Scientist: The target is a bacterial SRPBCC domain-containing protein, or possibly one domain of it, and the binder is a 90-residue minibinder.

The target sequence is: MTAPIQATTTRTTFRMSTAVSAEIAAPPAAVWALLTDVAAQRRWNSTLTNIDGEIAAGGTVSLVAVASPGRTFKLKVSDVVAGEQMAWSDGFAPMFRGVRTFRLTALPAGGTRFAMDEVFAGLMLPMIAGSLPDFVPIFEAYAADLKRAAETGV

The starting binder is: DEFKDKLEEFLDKFVELFDDDDELIKRLKKSIEELEEYKEALEEKIEENEDNEKAVKALKKEIKLVDDIIEILKEYVLKYKFKKKEEEEQ

Computed backbone of the complex, before any changes:
């Protein structure tokens, strides 16, 4: 029996952060393969209507989110340590920039702790925040989808 | 000048998210309000850090940036108020 997947959002005037974590009964390499394969993402990730590009160091990812139909987000992939972490980012600092960070930590019993957070920051956040979706249920679905995909693909 | 162009490009994309100019204008005004409050907080920090020349210089640079943003946001408020008035008169 595992703890329920819960996300939280923290907001100040010019910074908003949403974070989620989940324990996944699969090794980090298996979870990483699902995170970094755009074709797999299109299959397991219910929060996206599409995703294309290359999820690798120096790559670019283009995606369309269910919560923001009609908008394509183009994200730069950075900070990649295979099987452990990566970041996706876009924006124009100091106006508005988003950074999504993925982290995988091996658990003693052979599973993985998945953590994902996204930070939006900038002077334009007060103007933009009312147009952003509630990321809590989105992040919870993201983590739950990944967990399901990783655990059923044993 | 490059900064102004990038901010206007960003704002033009943001404006496209709104079907209702009244909601857009309210959002722009709210942002101006919060930026003015932030500017006041920065001015208080300058007073708290008067002996730290590096900190004061950084805070004044931030205030200038905030002022530039506020000025542009006010231009957008006027633009969409004027657009709305023209549409109602036609």
């Amino acid at each position: 029996m595992t703890a329920p997947i819960q996300a939280t959002t923290t907001r100040t005037t010019f910074r908003m952060s949403t974070a989620v974590s989940a324990e996944i009964a699969a090794p980090p390499a298996a979870v990483w393969a699902l995170l970094t394969d755009v074709a797999a993402q299109r299959r397991w990730n219910s929060t996206l209507t599409n995703i294309d590009g290359e999820i690798a160091a120096g790559g670019t990812v283009s995606l369309v989110a269910v919560a923001s139909p009609g908008r394509t987000f183009k994200l730069k992939v950075s900070d990649v340590v295979a099987g452990e972490q990566m970041a996706w980012s876009d924006g124009f600092a100091p106006m508005f920039r988003g950074v999504r960070t993925f982290r995988l930590t091996a658990l003693p019993a052979g599973g993985t702790r998945f953590a994902m957070d996204e930070v939006f920051a900038g002077l334009m956040l007060p103007m933009i925040a009312g147009s952003l979706p509630d990321f809590v249920p989105i992040f919870e679905a993201y983590a739950a989808d990944l967990k399901r995909a990783a655990e059923t693909g044993v | 000048d490059e900064f102004k162009d990038k901010l206007e490009e960003f704002l033009d994309k943001f404006v496209e998210l709104f079907d209702d100019d009244d909601e857009l204008i309210k959002r722009l005004k709210k942002s101006i309000e919060e930026l003015e409050e932030y500017k006041e907080a920065l001015e208080e920090k300058i007073e708290e850090n008067e002996d730290n020349e590096k900190a004061v210089k950084a805070l004044k640079k931030e205030i200038k940036l905030v002022d530039d943003i506020i000025e542009i946001l006010k231009e957008y408020v006027l633009k969409y108020k004027f657009k709305k008035k023209e549409e109602e008169e036609q």

What is the site like?

Colleague: It is largely hydrophobic. A target helix supplies P126, M127, I128, G130 and S131, and loops add T13, F14, R71, F92, P94, M95, L123 and M124. Both chains have an F14, so I will specify which. All structures and binding effects here are computed, not observed.

Scientist: Does L28->F/S31->T, in binder helix 2, leave binding unchanged?

Colleague: No, predicted binding goes up. L28 only grazes target M127, whereas F28 rests against it. T31 keeps serine's contact with M127, hydrogen-bonds to its backbone and reaches target P126. Both plausibly improve the fit around that methionine, though their contributions cannot be separated. This candidate becomes the current lead.

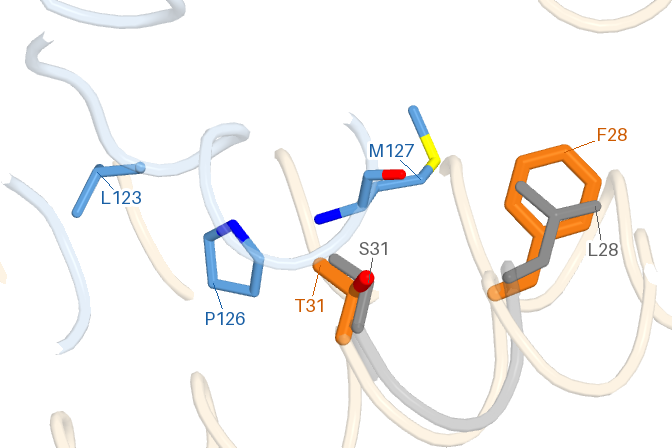
S31->T and L28->F near target L123, P126 and M127, with old side chains gray, new ones orange and target residues blue. Each close-up shows one of several predicted models, with close polar atoms joined by dashes; the discussion ignores those that don't recur across predictions.

Scientist: Consider F3->V/L7->M/F10->A in helix 1. Does it raise, lower or preserve binding?

Colleague: It lowers predicted binding. V3 still meets target F92, but M7 keeps M95 while losing M124. Binder F10 spans target M95, M124, M127 and I128, whereas alanine just brushes M95. Lost hydrophobic coverage is the likely cost, so the lead stays.

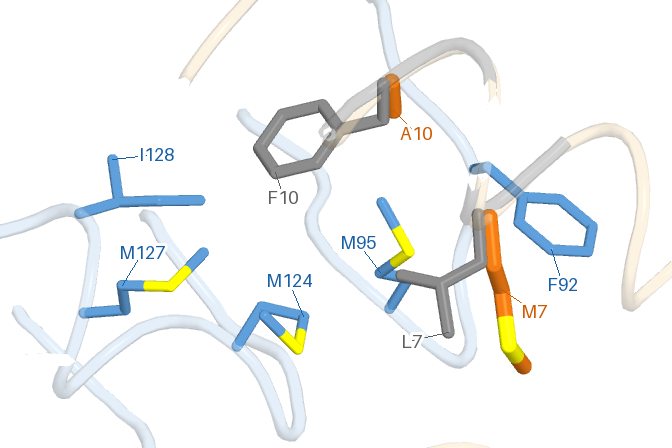
F10->A and L7->M near target M95, M124, M127 and I128.

Scientist: T31->I/L35->E/L65->Y: good idea or bad idea for binding?

Colleague: Bad idea; predicted binding drops sharply, and no reliable bound structure emerges. In the lead, T31 bonds to the target's M127 backbone, L35 touches its F14 and L123, and L65 in helix 3 touches P94 and L123. Removing a hydroxyl and putting charge against hydrophobic groups could both hurt, but neither is isolated.

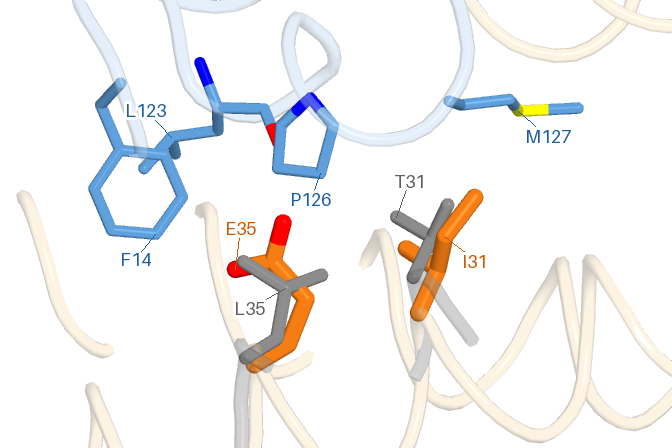
T31->I and L35->E near target F14, L123, P126 and M127.

Scientist: Does L17->P/R27->V/Y38->E leave binding unchanged?

Colleague: No, modelled binding falls steeply, with no dependable placement. The lead's L17 touches target R71, R27 hydrogen-bonds to S131 and the M127 backbone, and Y38 lies against target F14 and L123. Proline can disrupt helix 1, valine cannot form those bonds, and glutamate suits a greasy patch poorly. Any could contribute.

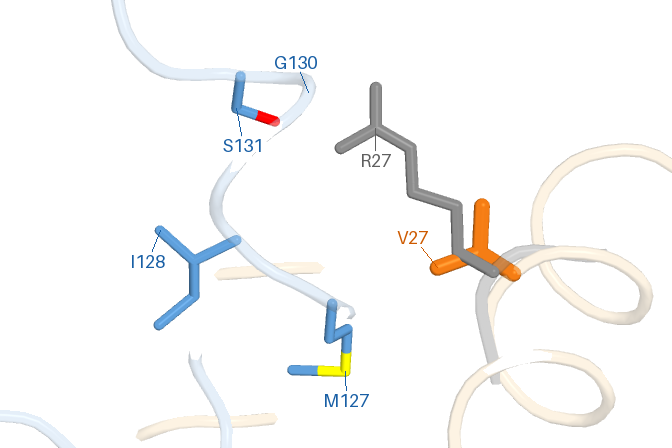
R27->V near target M127, G130 and S131.

Scientist: Consider K6->R/F18->Y/Y38->L. What happens to binding?

Colleague: It is predicted to be much lower, and the binding mode is uncertain. In the lead, K6 meets target F92, the loop residue F18 skims S131, and Y38 covers target F14 and L123. Those contacts do not explain so large a loss. The lead stands.

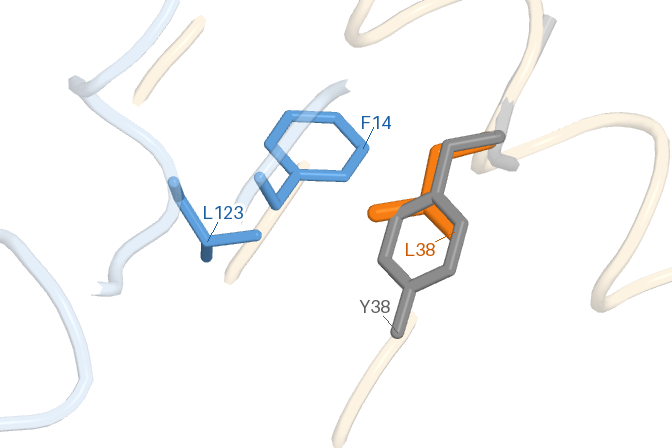
Y38->L near target F14 and L123.

Scientist: R27->I/E62->P: good idea or bad?

Colleague: Bad, by a wide predicted margin, with no trustworthy complex. Isoleucine cannot make R27's hydrogen bonds to the target helix. E62 hardly reaches target L123, but it lies within helix 3, which proline may distort. The loss could reflect contacts, folding or both.

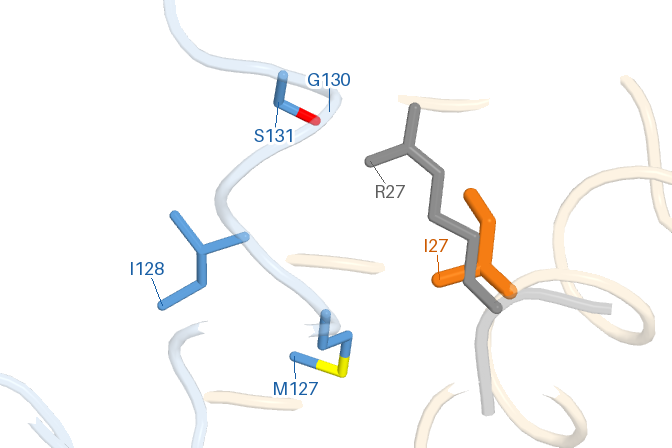
R27->I near target M127, G130 and S131.

Scientist: Does K6->R alone leave binding unchanged?

Colleague: Yes, essentially unchanged in the prediction. Both long, positive side chains lie against target F92, so they seem interchangeable here. By itself, then, it does not account for the earlier loss with F18->Y/Y38->L. The lead keeps lysine.

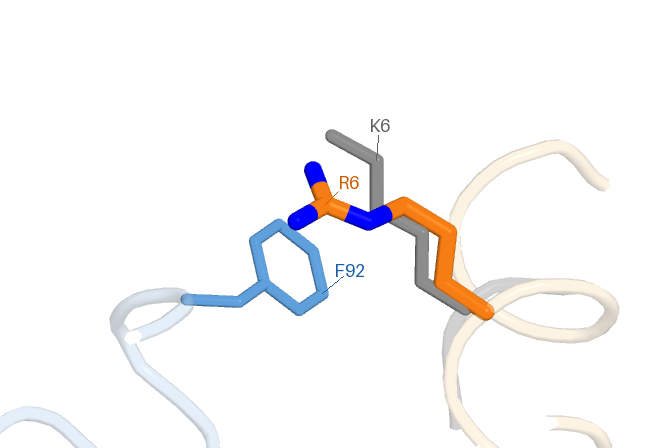
K6->R beside target F92.

Scientist: Consider L35->T. Does it raise, lower or preserve binding?

Colleague: It greatly lowers predicted binding, leaving no convincing bound arrangement. Leucine reaches from helix 2 to target F14 and L123. Threonine is shorter and branches close to the backbone, so it may miss those partners or sit badly in the helix. Leucine stays.

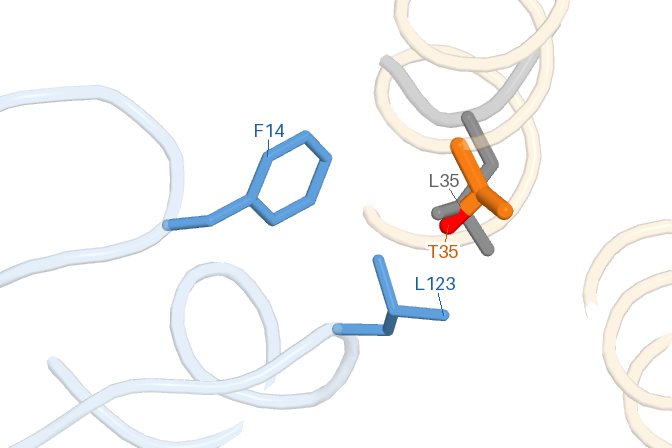
L35->T near target F14 and L123.

Scientist: L7->I: good idea or bad?

Colleague: Neither, really. Predicted binding holds steady. Isoleucine keeps target M95 and loses M124, while binder F10 trades M95 for F96 and binder I69 picks up M95. The hydrophobic contacts appear to redistribute without net benefit, so L7 remains.

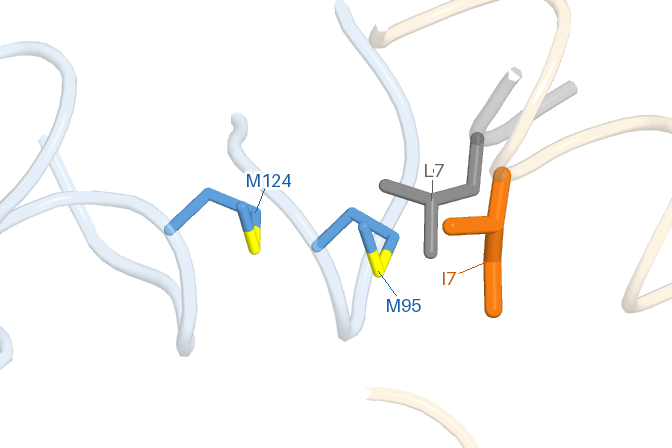
L7->I near target M95 and M124.

Scientist: Does L35->N leave binding unchanged?

Colleague: No, computed binding goes up. Asparagine keeps the contact with target F14 and replaces leucine's hydrophobic contact with L123 by a hydrogen bond to its backbone. Binder T31 and I69 gain target M124, though L65 loses L123. Given the threonine result, the amide's reach and geometry probably matter more than polarity alone. This is now the current lead.

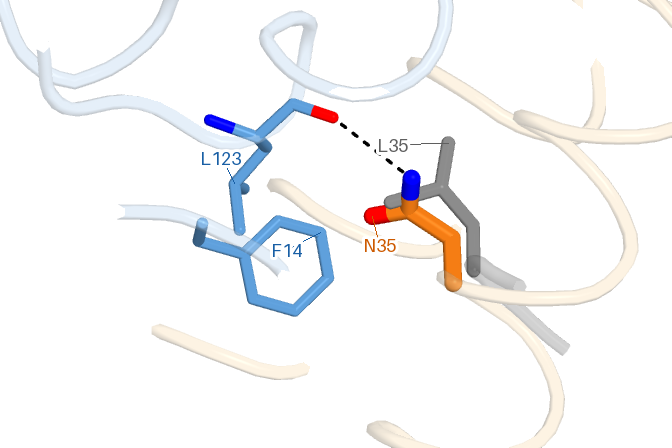
L35->N near target F14 and L123.

Scientist: Consider R27->Y/Y38->W/V66->I. Which way does binding go?

Colleague: Far down in the prediction, and the binder shifts on the target. Y27 still bonds to the M127 backbone but loses arginine's bond to S131. W38 leaves target F14 and L123 for R11, T12 and T13, hydrogen-bonding to the last, and I66 also meets T13 instead of skimming L123. Helix 1 loses contacts with F92 and P94 while forming others. The added bulk may force a poorer fit, and the lead stays.

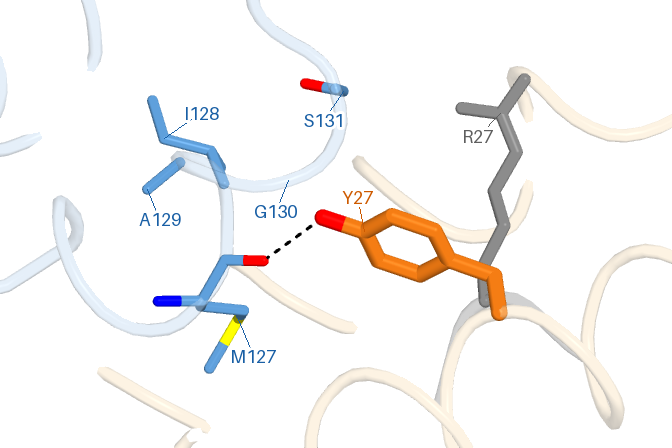
R27->Y near target M127, G130 and S131, with the old binder laid onto the new pose.

Scientist: L17->W/L65->E/L73->A: good idea or bad?

Colleague: Bad idea; predicted binding drops. W17 makes fuller contact with target R71, and E65 still meets P94, but A73 in helix 3 loses leucine's hold on M124. Binder F10 and L11 also lose M127, and T31 loses P126, although R27 gains contact with M127. Thinner hydrophobic packing plausibly outweighs the gains.

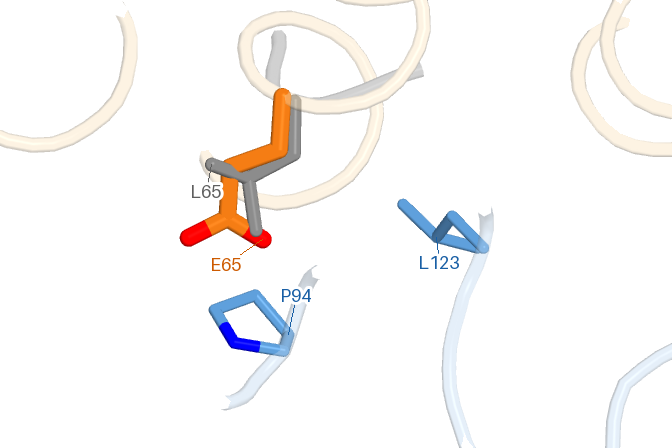
L65->E near target P94 and L123.

Scientist: Does K6->R/R27->M/E34->K leave binding unchanged?

Colleague: Yes, about unchanged as modelled, so the lead is kept. R6 retains target F92. K34 touches T13 and P126 just as glutamate does, suggesting charge matters little there. M27 gives up arginine's hydrogen bonds and only brushes M127 and S131, so those bonds are dispensable in this combination.

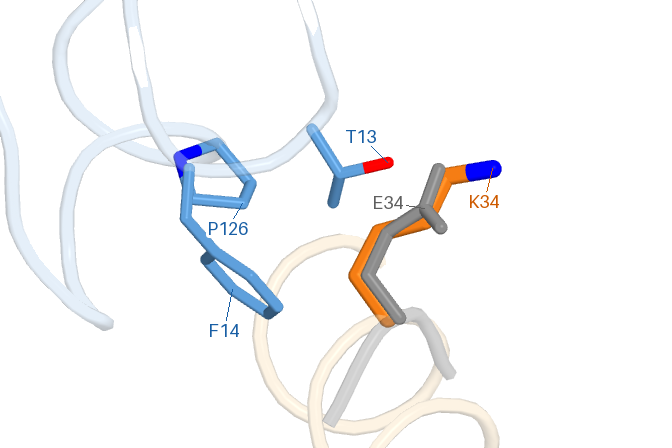
E34->K near target T13, F14 and P126.

Scientist: Consider F10->L/N35->V. Does it raise, lower or preserve binding?

Colleague: It lowers it drastically in the prediction, without a credible docked structure. Leucine replaces the ring covering target M95, M127 and I128, and valine cannot make N35's bond to the L123 backbone. Valine also branches like threonine, which fares poorly there, but either substitution could be responsible.

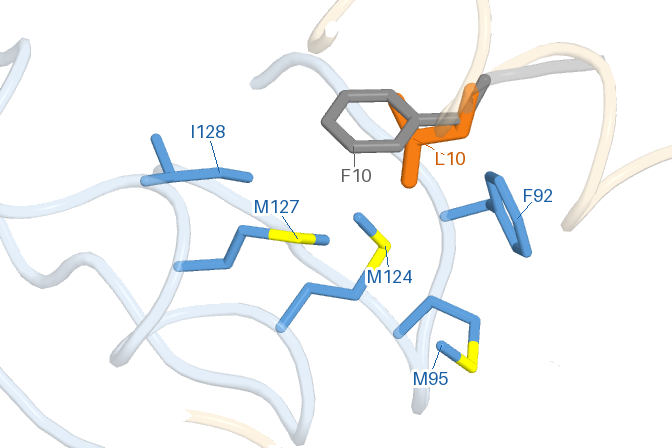
F10->L near target M95, M124, M127 and I128.

Scientist: F14->V in the binder's first helix: good idea or bad?

Colleague: Bad idea; expected binding drops. Valine still touches target M127 and adds I128. However, binder F10 and L11 move off M127 toward M124, and R27 loses its bond to S131. The cost may come from that rearrangement of neighbours. The lead keeps phenylalanine.

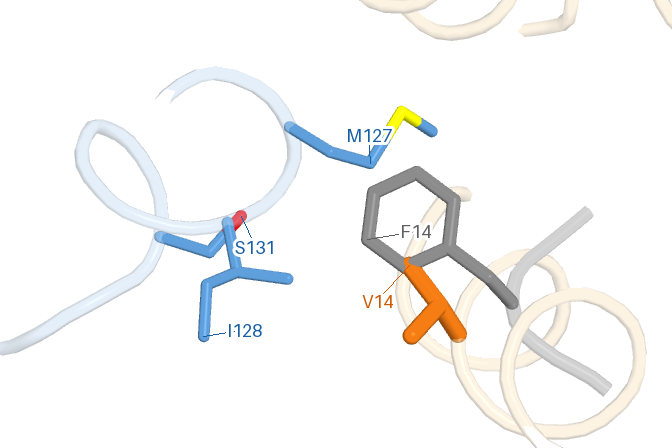
Binder F14->V near target M127, I128 and S131.

Scientist: Does L17->R/Y38->L/L65->W leave binding unchanged?

Colleague: No, predicted binding goes up, making this the current lead. W65 sets a broader surface than leucine against target P94. L38 keeps target F14 but loses L123. Where L17 grazes target R71, R17 brings a like charge close, which is normally unfavorable. Meanwhile binder F10 and L11 gain M124, and R27 gains contact with M127. Better overall packing may explain it, but no single substitution earns the credit. Y38->L also appears in an earlier heavy loss, so its context evidently matters.

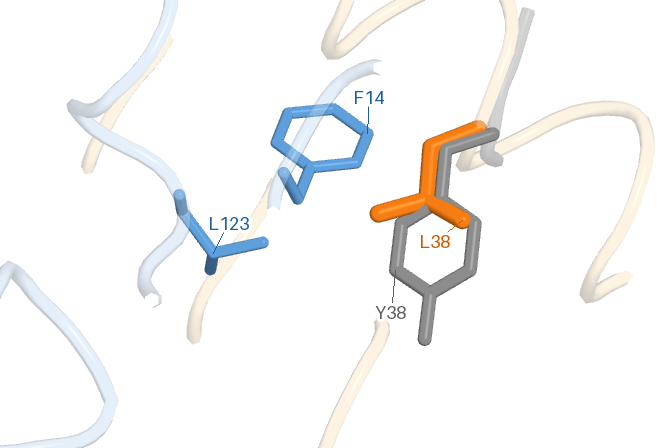
Y38->L near target F14 and L123.

Scientist: Consider R27->V alone. What does it do to binding?

Colleague: It lowers predicted binding. Valine still touches target M127 but cannot bond to its backbone or to S131. Since methionine is tolerated in an earlier combination, lost hydrogen bonds may be only part of the reason; a long, flexible side chain may simply fit better. Arginine stays.

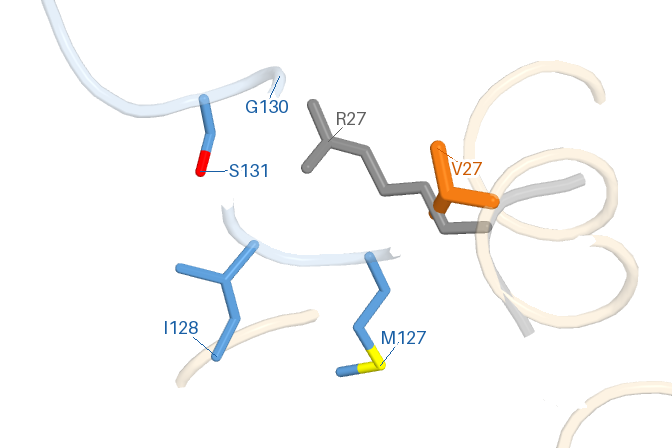
R27->V near target M127, G130 and S131.

Scientist: K6->R/F14->A/E34->D: good idea or bad?

Colleague: Neither, really. Computed binding holds steady, and the lead is unchanged. R6 keeps target F92, and D34 keeps target T13, F14 and P126. Binder A14 loses I128 and scarcely reaches M127, which binder F10 also loses. The contacts do not explain why this is tolerated when F14->V is not, though the lead and accompanying substitutions differ.

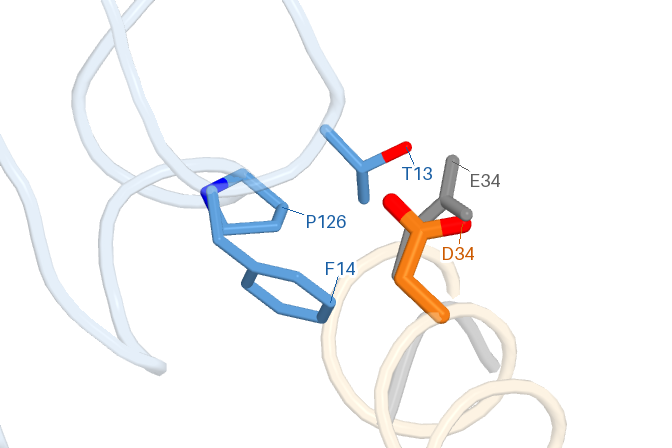
E34->D near target T13, F14 and P126.

Scientist: Which design is best overall?

Colleague: The one carrying L17->R/L28->F/S31->T/L35->N/Y38->L/L65->W. It is predicted to bind far better than the start, with a confidently modelled interface.

Its sequence is: DEFKDKLEEFLDKFVERFDDDDELIKRFKKTIEENEELKEALEEKIEENEDNEKAVKALKKEIKWVDDIIEILKEYVLKYKFKKKEEEEQ

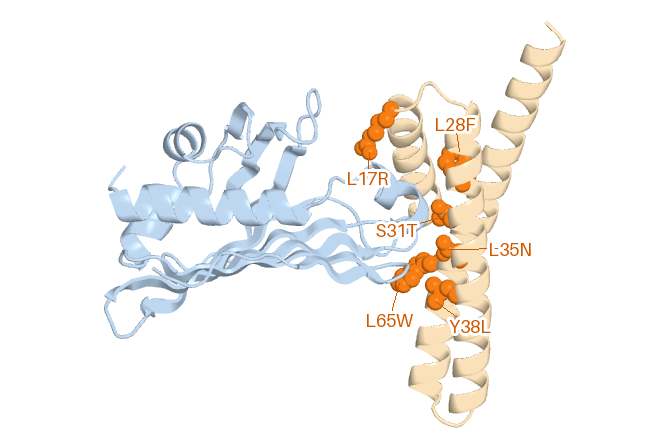
The final complex, with the target pale blue, the binder pale orange and side chains that differ from the start as orange spheres.

Scientist: So what does this target want from a binder?

Colleague: The predictions favor hydrophobic coverage of its M95, M124, M127 and I128, supplied by binder L7, F10, L11, F14 and F28. Around that, binder F3 and W65 meet target P94, V66 and I69 meet L123, and L38 meets the target's F14. They also favor well-placed hydrogen bonds: N35 to the target's L123 backbone, T31 to its M127 backbone, and R27 to that backbone and S131. Asparagine at 35 has the clearest support, since it improves predicted binding on its own.

Binder position 6 accepts lysine or arginine, 7 accepts leucine or isoleucine, and 34 appears to take either charge. The predictions argue against threonine at 35 and valine at 14 or 27. With less certainty, because these occur only in combinations, they also disfavor shrinking F10 or L73, valine or glutamate at 35, proline within helices, and adding bulk at 27, 38 and 66 together.